# Editing a minibinder against an anti-sigma factor antagonist

The target is an anti-sigma factor antagonist.

Target sequence: MQIEERVVGGVTILDLSGKMTLGEGDELLREKIASLVNAGQKSLLLNLDGVPYIDSAGLGEMVRSYTTVSRQGGKLKLLNLTKRIEDLLSITKLLTVFETFDSEAEAIQSYAA

Starting binder: MDVKKAKKEFERKLKKAKNKDERLDIAIEYWMKLLDDPEVYSLLMADHKGKIDPGAPKLTKKQLKKVNEILDLIVLIIKEIAQ

Computed backbone of the complex, before any changes:
């Protein structure tokens, strides 16, 4: 898995590509989130368009990343869920936790308080 | 899996947890146990499909009881995650 970082309108967008699975994708996300939070970035958007597969460990790391950012007063949101990922979040009730978007512009606007 | 037993074990582990990080670790552990259990996963997907597709097969009373037990545990897990 690869993570590309960009900043648009004060929002740090992480473009994820590849599998988010135990041992590689999850550790990479954990390290990246920790680094951004330590640098004071609190408006984070995960772009999942390039993620064709996620296992339970990858979903668990997304939850941990959400909590890490939230505990620092920030907000981690999701962009471009596949139908499969959306169904996984729905059956586990994680759609009550995560804000999700299909438009990058709308997602970025959502951080304006 | 025995979901009622798992819920009691989850609650017991939460009482022993020393801090929020341990509580989150426990919540993610049990969330993964549920999602990795084929029977739990199949029941949750069938329940979900029945809610979004009127033509989907109906769950039996026994299956609905199991789904409600699973959802009871999920609610507790989500409470820990959302803190």
């Amino acid at each position: 898995m690869q993570i590309e970082e960009r900043v648009v309108g004060g929002v740090t967008i992480l473009d994820l590509s590849g599998k988010m699975t135990l041992g590689e994708g999850d550790e990479l996300l954990r390290e990246k989130i920790a680094s951004l939070v330590n640098a004071g970035q609190k408006s984070l958007l995960l772009n999942l368009d390039g993620v064709p597969y996620i296992d339970s460990a990858g979903l668990g790391e997304m939850v941990r990343s959400y909590t890490t950012v939230s505990r620092q007063g920030g907000k981690l949101k999701l962009l471009n869920l596949t139908k499969r990922i959306e169904d996984l979040l729905s059956i586990t009730k994680l759609l009550t936790v995560f804000e999700t978007f299909d438009s990058e512009a709308e997602a970025i606007q959502s951080y304006a308080a | 899996m025995d979901v009622k037993k798992a819920k009691k074990e989850f609650e017991r582990k939460l009482k022993k947890a020393k801090n929020k990080d341990e509580r989150l670790d426990i919540a993610i552990e049990y969330w993964m146990k549920l999602l990795d259990d084929p029977e739990v996963y199949s029941l949750l997907m069938a329940d979900h499909k029945g809610k979004i597709d009127p033509g989907a097969p109906k769950l039996t009373k026994k299956q609905l009881k199991k789904v409600n037990e699973i959802l009871d545990l999920i609610v507790l897990i989500i409470k820990e995650i959302a803190q």

Every structure and every shift in binding described here comes from computation, not experiment.

## Helix 2 of the binder

Q: The binder's Met32 rests against target Ser56 and Ala57. After Met32Trp, how well does it bind?

A: Probably far less well, so the starting design remains the parent, the best so far on which each step builds. Tryptophan touches Ala57 but loses Ser56, and its ring may be too bulky here.

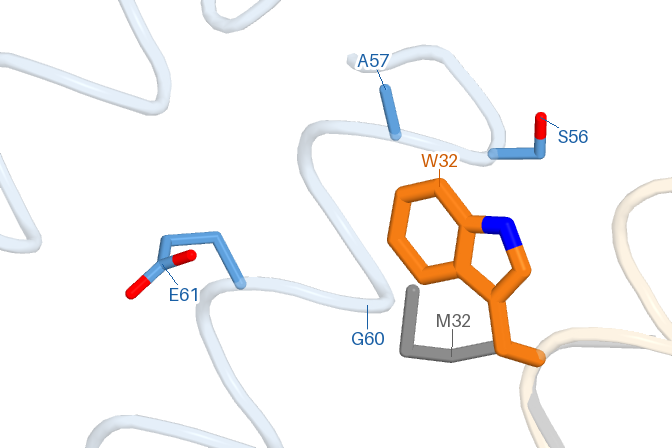
Met32Trp near target Ser56, Ala57, Gly60 and Glu61, with the old side chain overlaid in gray, the new one orange and target residues blue. Each close-up shows one of several predicted models, with close polar atoms joined by dashes; only those that persist from model to model count as bonds in the text.

Q: Binder Asp25 forms a salt bridge with target Arg64. How does Asp25Pro change affinity?

A: It probably lowers it sharply. Proline makes no lasting target contact and, lacking a backbone amide hydrogen, may also disrupt the helix.

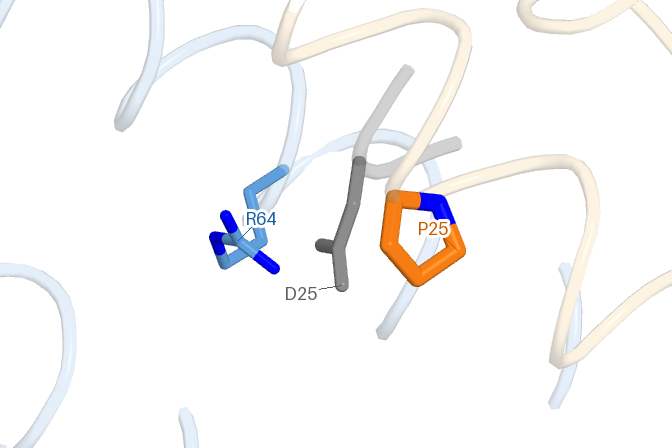
Asp25Pro beside target Arg64.

Q: Binder Asp36 hydrogen-bonds to target Ser56. Does Asp36Leu strengthen the hold?

A: No, predicted binding gets weaker. Leucine still touches Ser56, but its side chain cannot hydrogen-bond to the hydroxyl, which likely explains the loss.

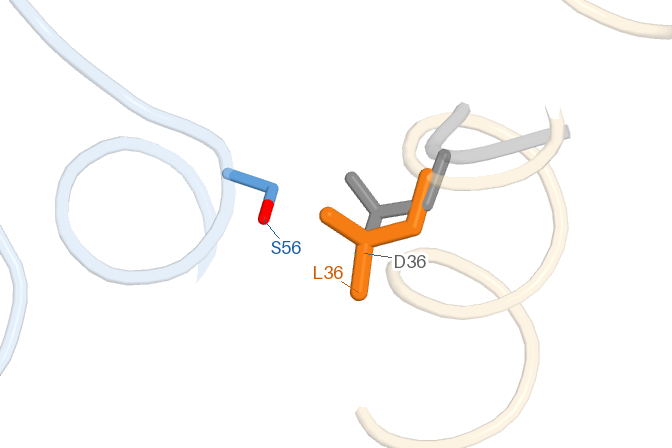
Asp36Leu beside target Ser56.

Q: Would Met32His, replacing the methionine against target Ser56 and Ala57, compromise the hold?

A: Yes, it is expected to. Histidine hydrogen-bonds to both the backbone and side chain of Ser56 but leaves Ala57. Those bonds apparently cannot replace methionine's nonpolar fit.

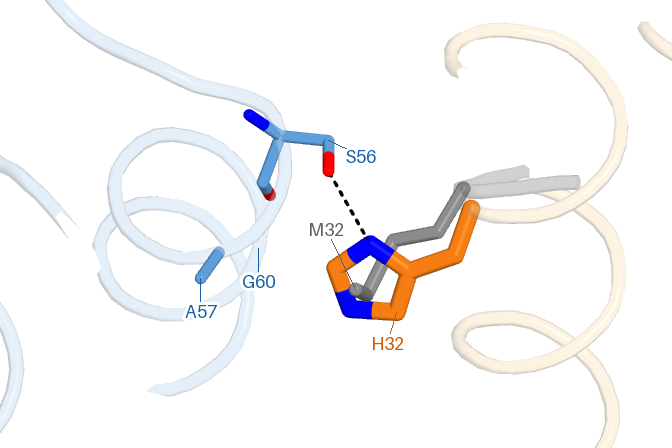
Met32His with target Ser56, Ala57 and Gly60.

## Helix 3 and its neighbours

Q: In binder helix 3, His48 hydrogen-bonds to target Asp87 and touches Ile91. To ask something basic, what does His48Lys do to affinity?

A: It raises predicted affinity greatly, and this design becomes the parent. Lysine forms a salt bridge with Asp87 and lies along Ser90 and Ile91, so its charge and reach may both help. Contacts also shift elsewhere: binder Asn68 and Asp72 meet target Lys93, binder Leu71 meets target Thr92, and binder Lys51 no longer sits near the like charge of Lys93.

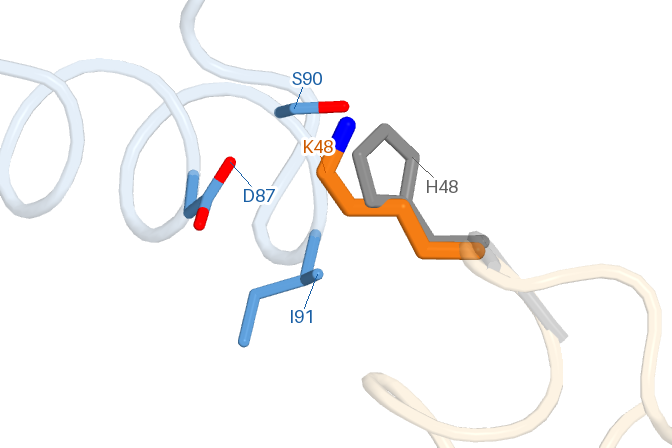
His48Lys with target Asp87, Ser90 and Ile91.

Q: Back in helix 2, can you tell whether Met32Gln, at the contact with target Ser56 and Ala57, improves or worsens binding?

A: It worsens modelled binding. Glutamine hydrogen-bonds to the Ser56 backbone but loses Ala57. None of the three replacements touches both residues, which suggests why methionine suits this spot.

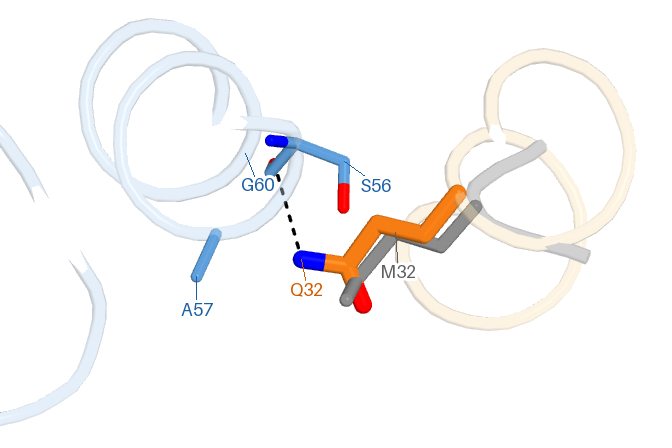
Met32Gln with target Ser56, Ala57 and Gly60.

## Around target Ser56 and the stretch from Leu88 to Leu94

Q: Asn68, in binder helix 4, touches target Lys93. After Asn68Gln, how well does the design bind?

A: Probably less well than the parent. Glutamine finds no stable contact, perhaps because its extra carbon carries the amide out of position.

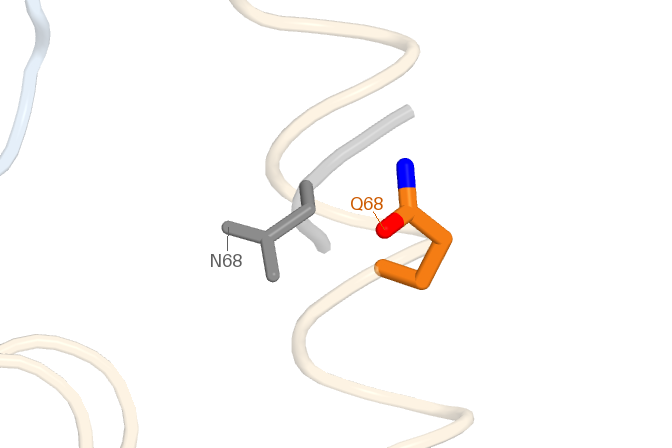
Asn68Gln, with the old binder overlaid on the new pose and no target residue near enough to draw.

Q: How does Asp36Asn change affinity, given the aspartate's hydrogen bond to target Ser56?

A: It probably leaves it unchanged, and the parent stays. Asparagine keeps the bond. Together with the leucine step, this suggests that hydrogen bonding matters more here than charge.

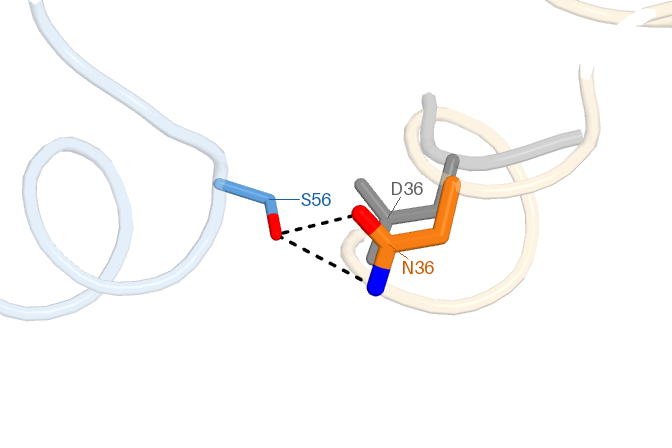
Asp36Asn beside target Ser56.

Q: Leu71, in binder helix 4, lies against target Thr92 and Lys93. Does Leu71Gly strengthen binding?

A: No, computed binding weakens. Glycine has no side chain to keep those contacts, and its flexibility may loosen the helix.

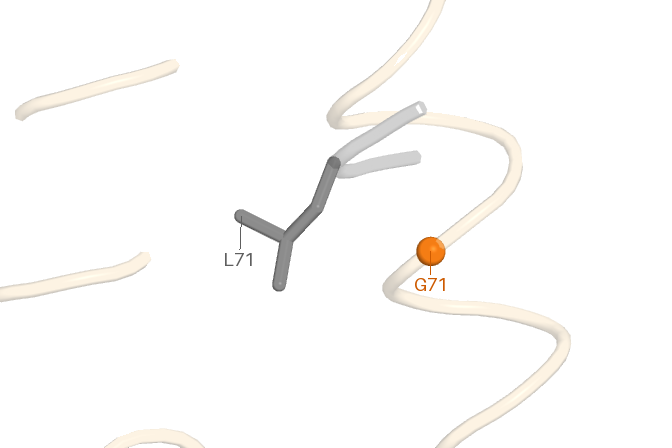
Leu71Gly, with the old binder overlaid and no target residue within drawing range.

Q: Leu35, in binder helix 2, touches target Ser56 and Thr92. Would Leu35Glu compromise the hold?

A: Yes, severely, according to the prediction. Glutamate keeps Ser56 but trades Thr92 for Leu88. Placing a charge against this largely nonpolar patch is probably costly.

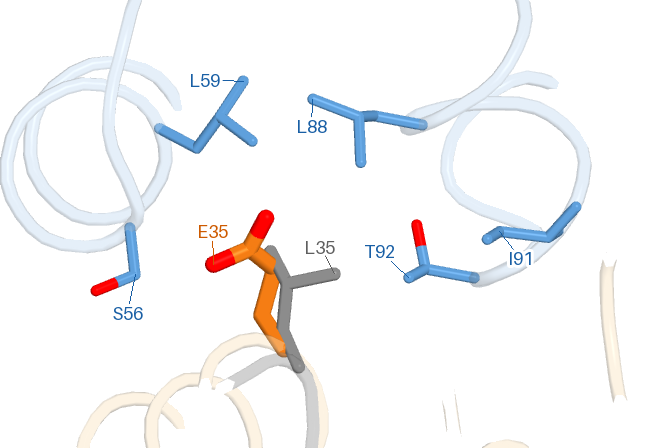
Leu35Glu among target Ser56, Leu59, Leu88, Ile91 and Thr92.

Q: Return to the binder asparagine touching target Lys93. What does Asn68Arg do to affinity?

A: It reduces predicted affinity. Arginine settles on no target residue, binder Asp72 loses its packing against Lys93, and binder Lys51 is again close to that lysine. Repulsion between positive charges may contribute.

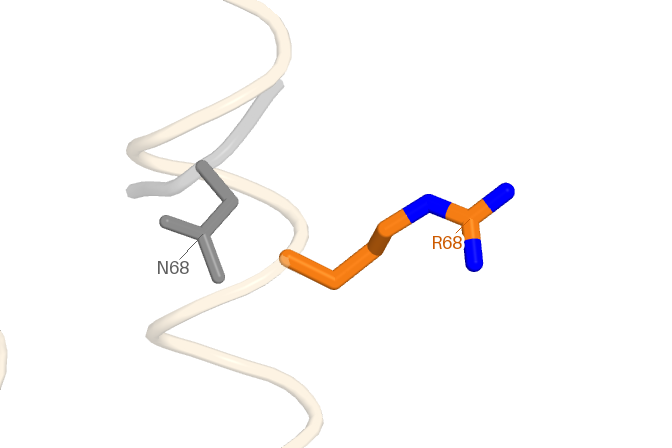
Asn68Arg, with the old binder overlaid and no target residue close enough to show.

Q: Tyr41, in binder helix 3, leans on target Ile91. Can you tell whether Tyr41Gln improves or worsens binding?

A: It is predicted to worsen it. Glutamine only grazes Leu88 and Ile91, nonpolar target residues that an aromatic ring probably covers better.

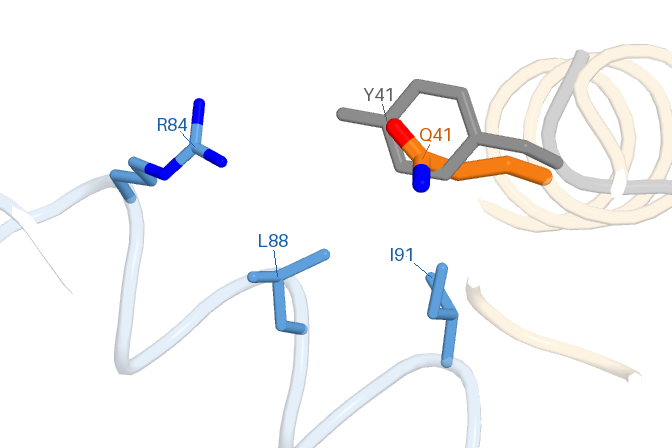
Tyr41Gln with target Arg84, Leu88 and Ile91.

Q: After Leu35Thr replaces the leucine against target Ser56 and Thr92, how well does the binder bind?

A: Probably less well. Threonine loses both contacts and touches only target Leu88. As with glutamate, a more polar side chain seems a poor substitute for leucine.

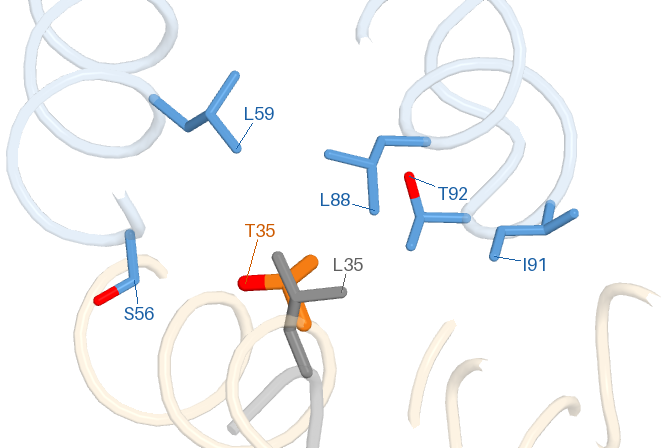
Leu35Thr among target Ser56, Leu59, Leu88, Ile91 and Thr92.

Q: Trp31, in binder helix 2, spans target Leu59, Gly60, Thr92 and Leu94. How does Trp31Met change affinity?

A: It probably raises it, and the edit joins His48Lys in the new parent. Methionine touches only Leu59, while binder Leu35 gains target Ile91 and binder Lys79 gains target Thr96. A slimmer, flexible side chain may let the surrounding interface settle better.

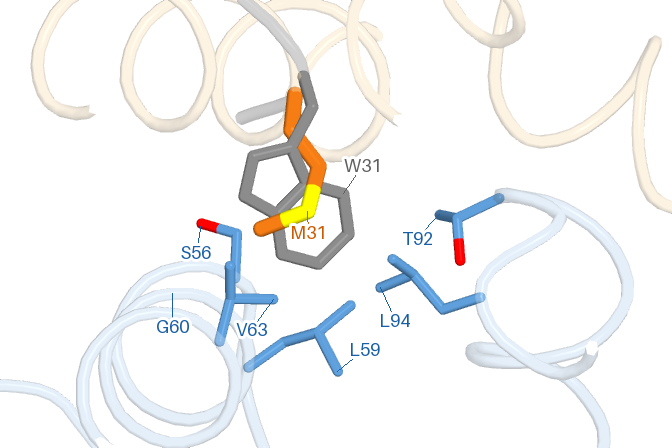
Trp31Met among target Ser56, Leu59, Gly60, Val63, Thr92 and Leu94.

## Polar positions on helices 3 and 4

Q: Lys79, in binder helix 4, touches target Thr96 and Val97 and hydrogen-bonds to the Thr96 backbone. Does Lys79Leu strengthen the hold?

A: No, predicted binding stays roughly where it was, and the edit is not kept. Leucine loses these contacts, but new ones may compensate: binder Met31 reaches target Val63, and binder Ile74 reaches target Thr92 and Lys93.

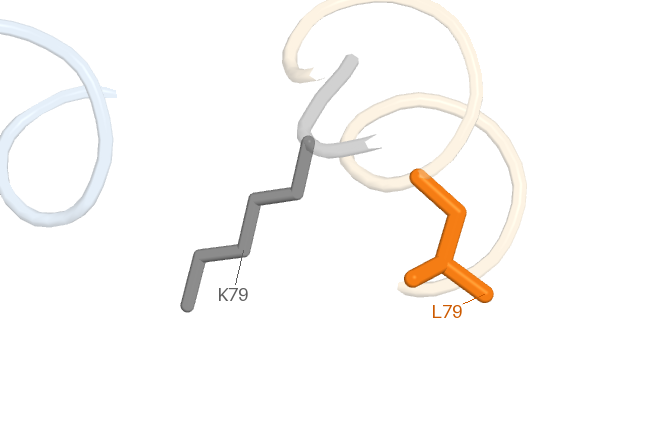
Lys79Leu, with the old binder overlaid and no target residue near enough to draw.

Q: Binder Lys48 now forms salt bridges with target Glu86 and Asp87, touches Ser90 and Ile91, and sits near the like charge of Lys83. Would the reversal Lys48His compromise the hold?

A: Unlikely; the modelled hold stays about the same, and the parent keeps lysine. Histidine hydrogen-bonds to Asp87 and Ser90 and still touches Ile91. Lysine's earlier advantage is thus no longer evident with Met31 present, a dependence the contacts do not fully explain.

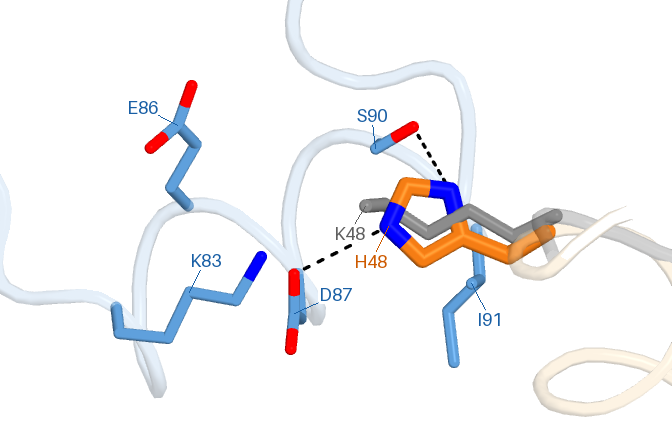
Lys48His with target Lys83, Glu86, Asp87, Ser90 and Ile91.

Q: Binder Asn68 still touches target Lys93. Put simply, what does Asn68Lys do to affinity?

A: It leaves predicted affinity about the same, so the parent stands. Lysine loses the contact, just as glutamine and arginine did, so that loss alone cannot explain their outcomes. The different parent may matter.

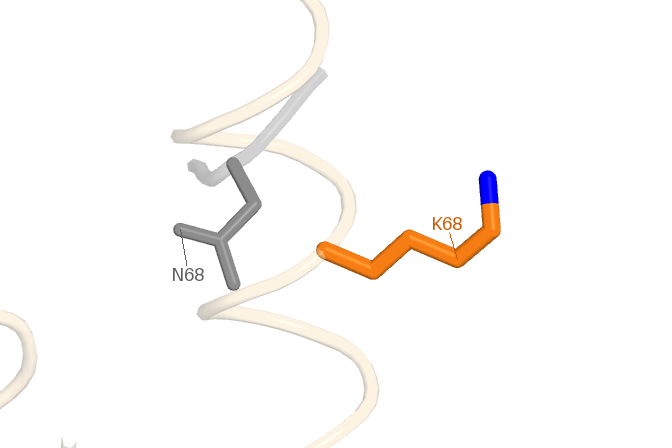
Asn68Lys, with the old binder overlaid and no target residue within drawing range.

Q: Asp72, in binder helix 4, forms a salt bridge with target Lys93. Does Asp72Glu improve or worsen binding?

A: Neither; the prediction looks neutral, and the edit is not kept. Glutamate touches Lys93 without the salt bridge, suggesting that this pairing adds little.

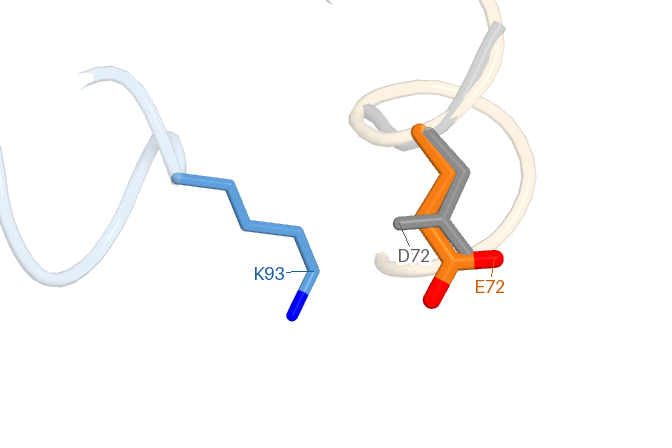
Asp72Glu beside target Lys93.

## The whole interface

The best design carries Trp31Met/His48Lys. It is predicted to bind far better than the start, and its interface is modelled with confidence.

Final binder: MDVKKAKKEFERKLKKAKNKDERLDIAIEYMMKLLDDPEVYSLLMADKKGKIDPGAPKLTKKQLKKVNEILDLIVLIIKEIAQ

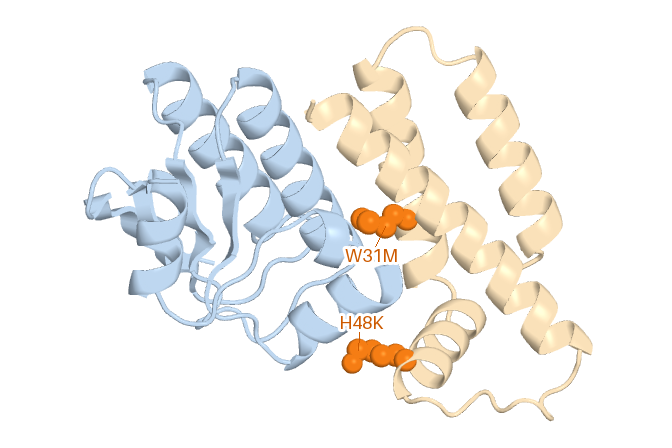
The final complex, with the target pale blue, the binder pale orange and the side chains of Trp31Met/His48Lys as orange spheres.

The predictions favor a nonpolar centre with carefully sized side chains. On binder helix 2, that means methionine over tryptophan at 31 against target Leu59, Met32 across target Ser56 and Ala57, and Leu35 against target Ser56, Ile91 and Thr92. The binder's aromatic Tyr41 and aliphatic Leu71 extend this cover over target Ile91 to Lys93.

Around that centre, they favor Asp25 paired with target Arg64 and a hydrogen-bonding aspartate or asparagine at 36 for target Ser56. Position 48 suits a partner for target Asp87: lysine or, with Met31 present, histidine. Binder positions 72 and 79 tolerate the replacements tried, while nothing tried at 68 beats asparagine.

The predictions argue against proline at 25, bulky or polar replacements at 32, polar or charged ones at 35, leucine at 36, glutamine at 41 and glycine at 71. At position 32 in particular, a new hydrogen bond appears to be a poor trade for a nonpolar side chain that already fits.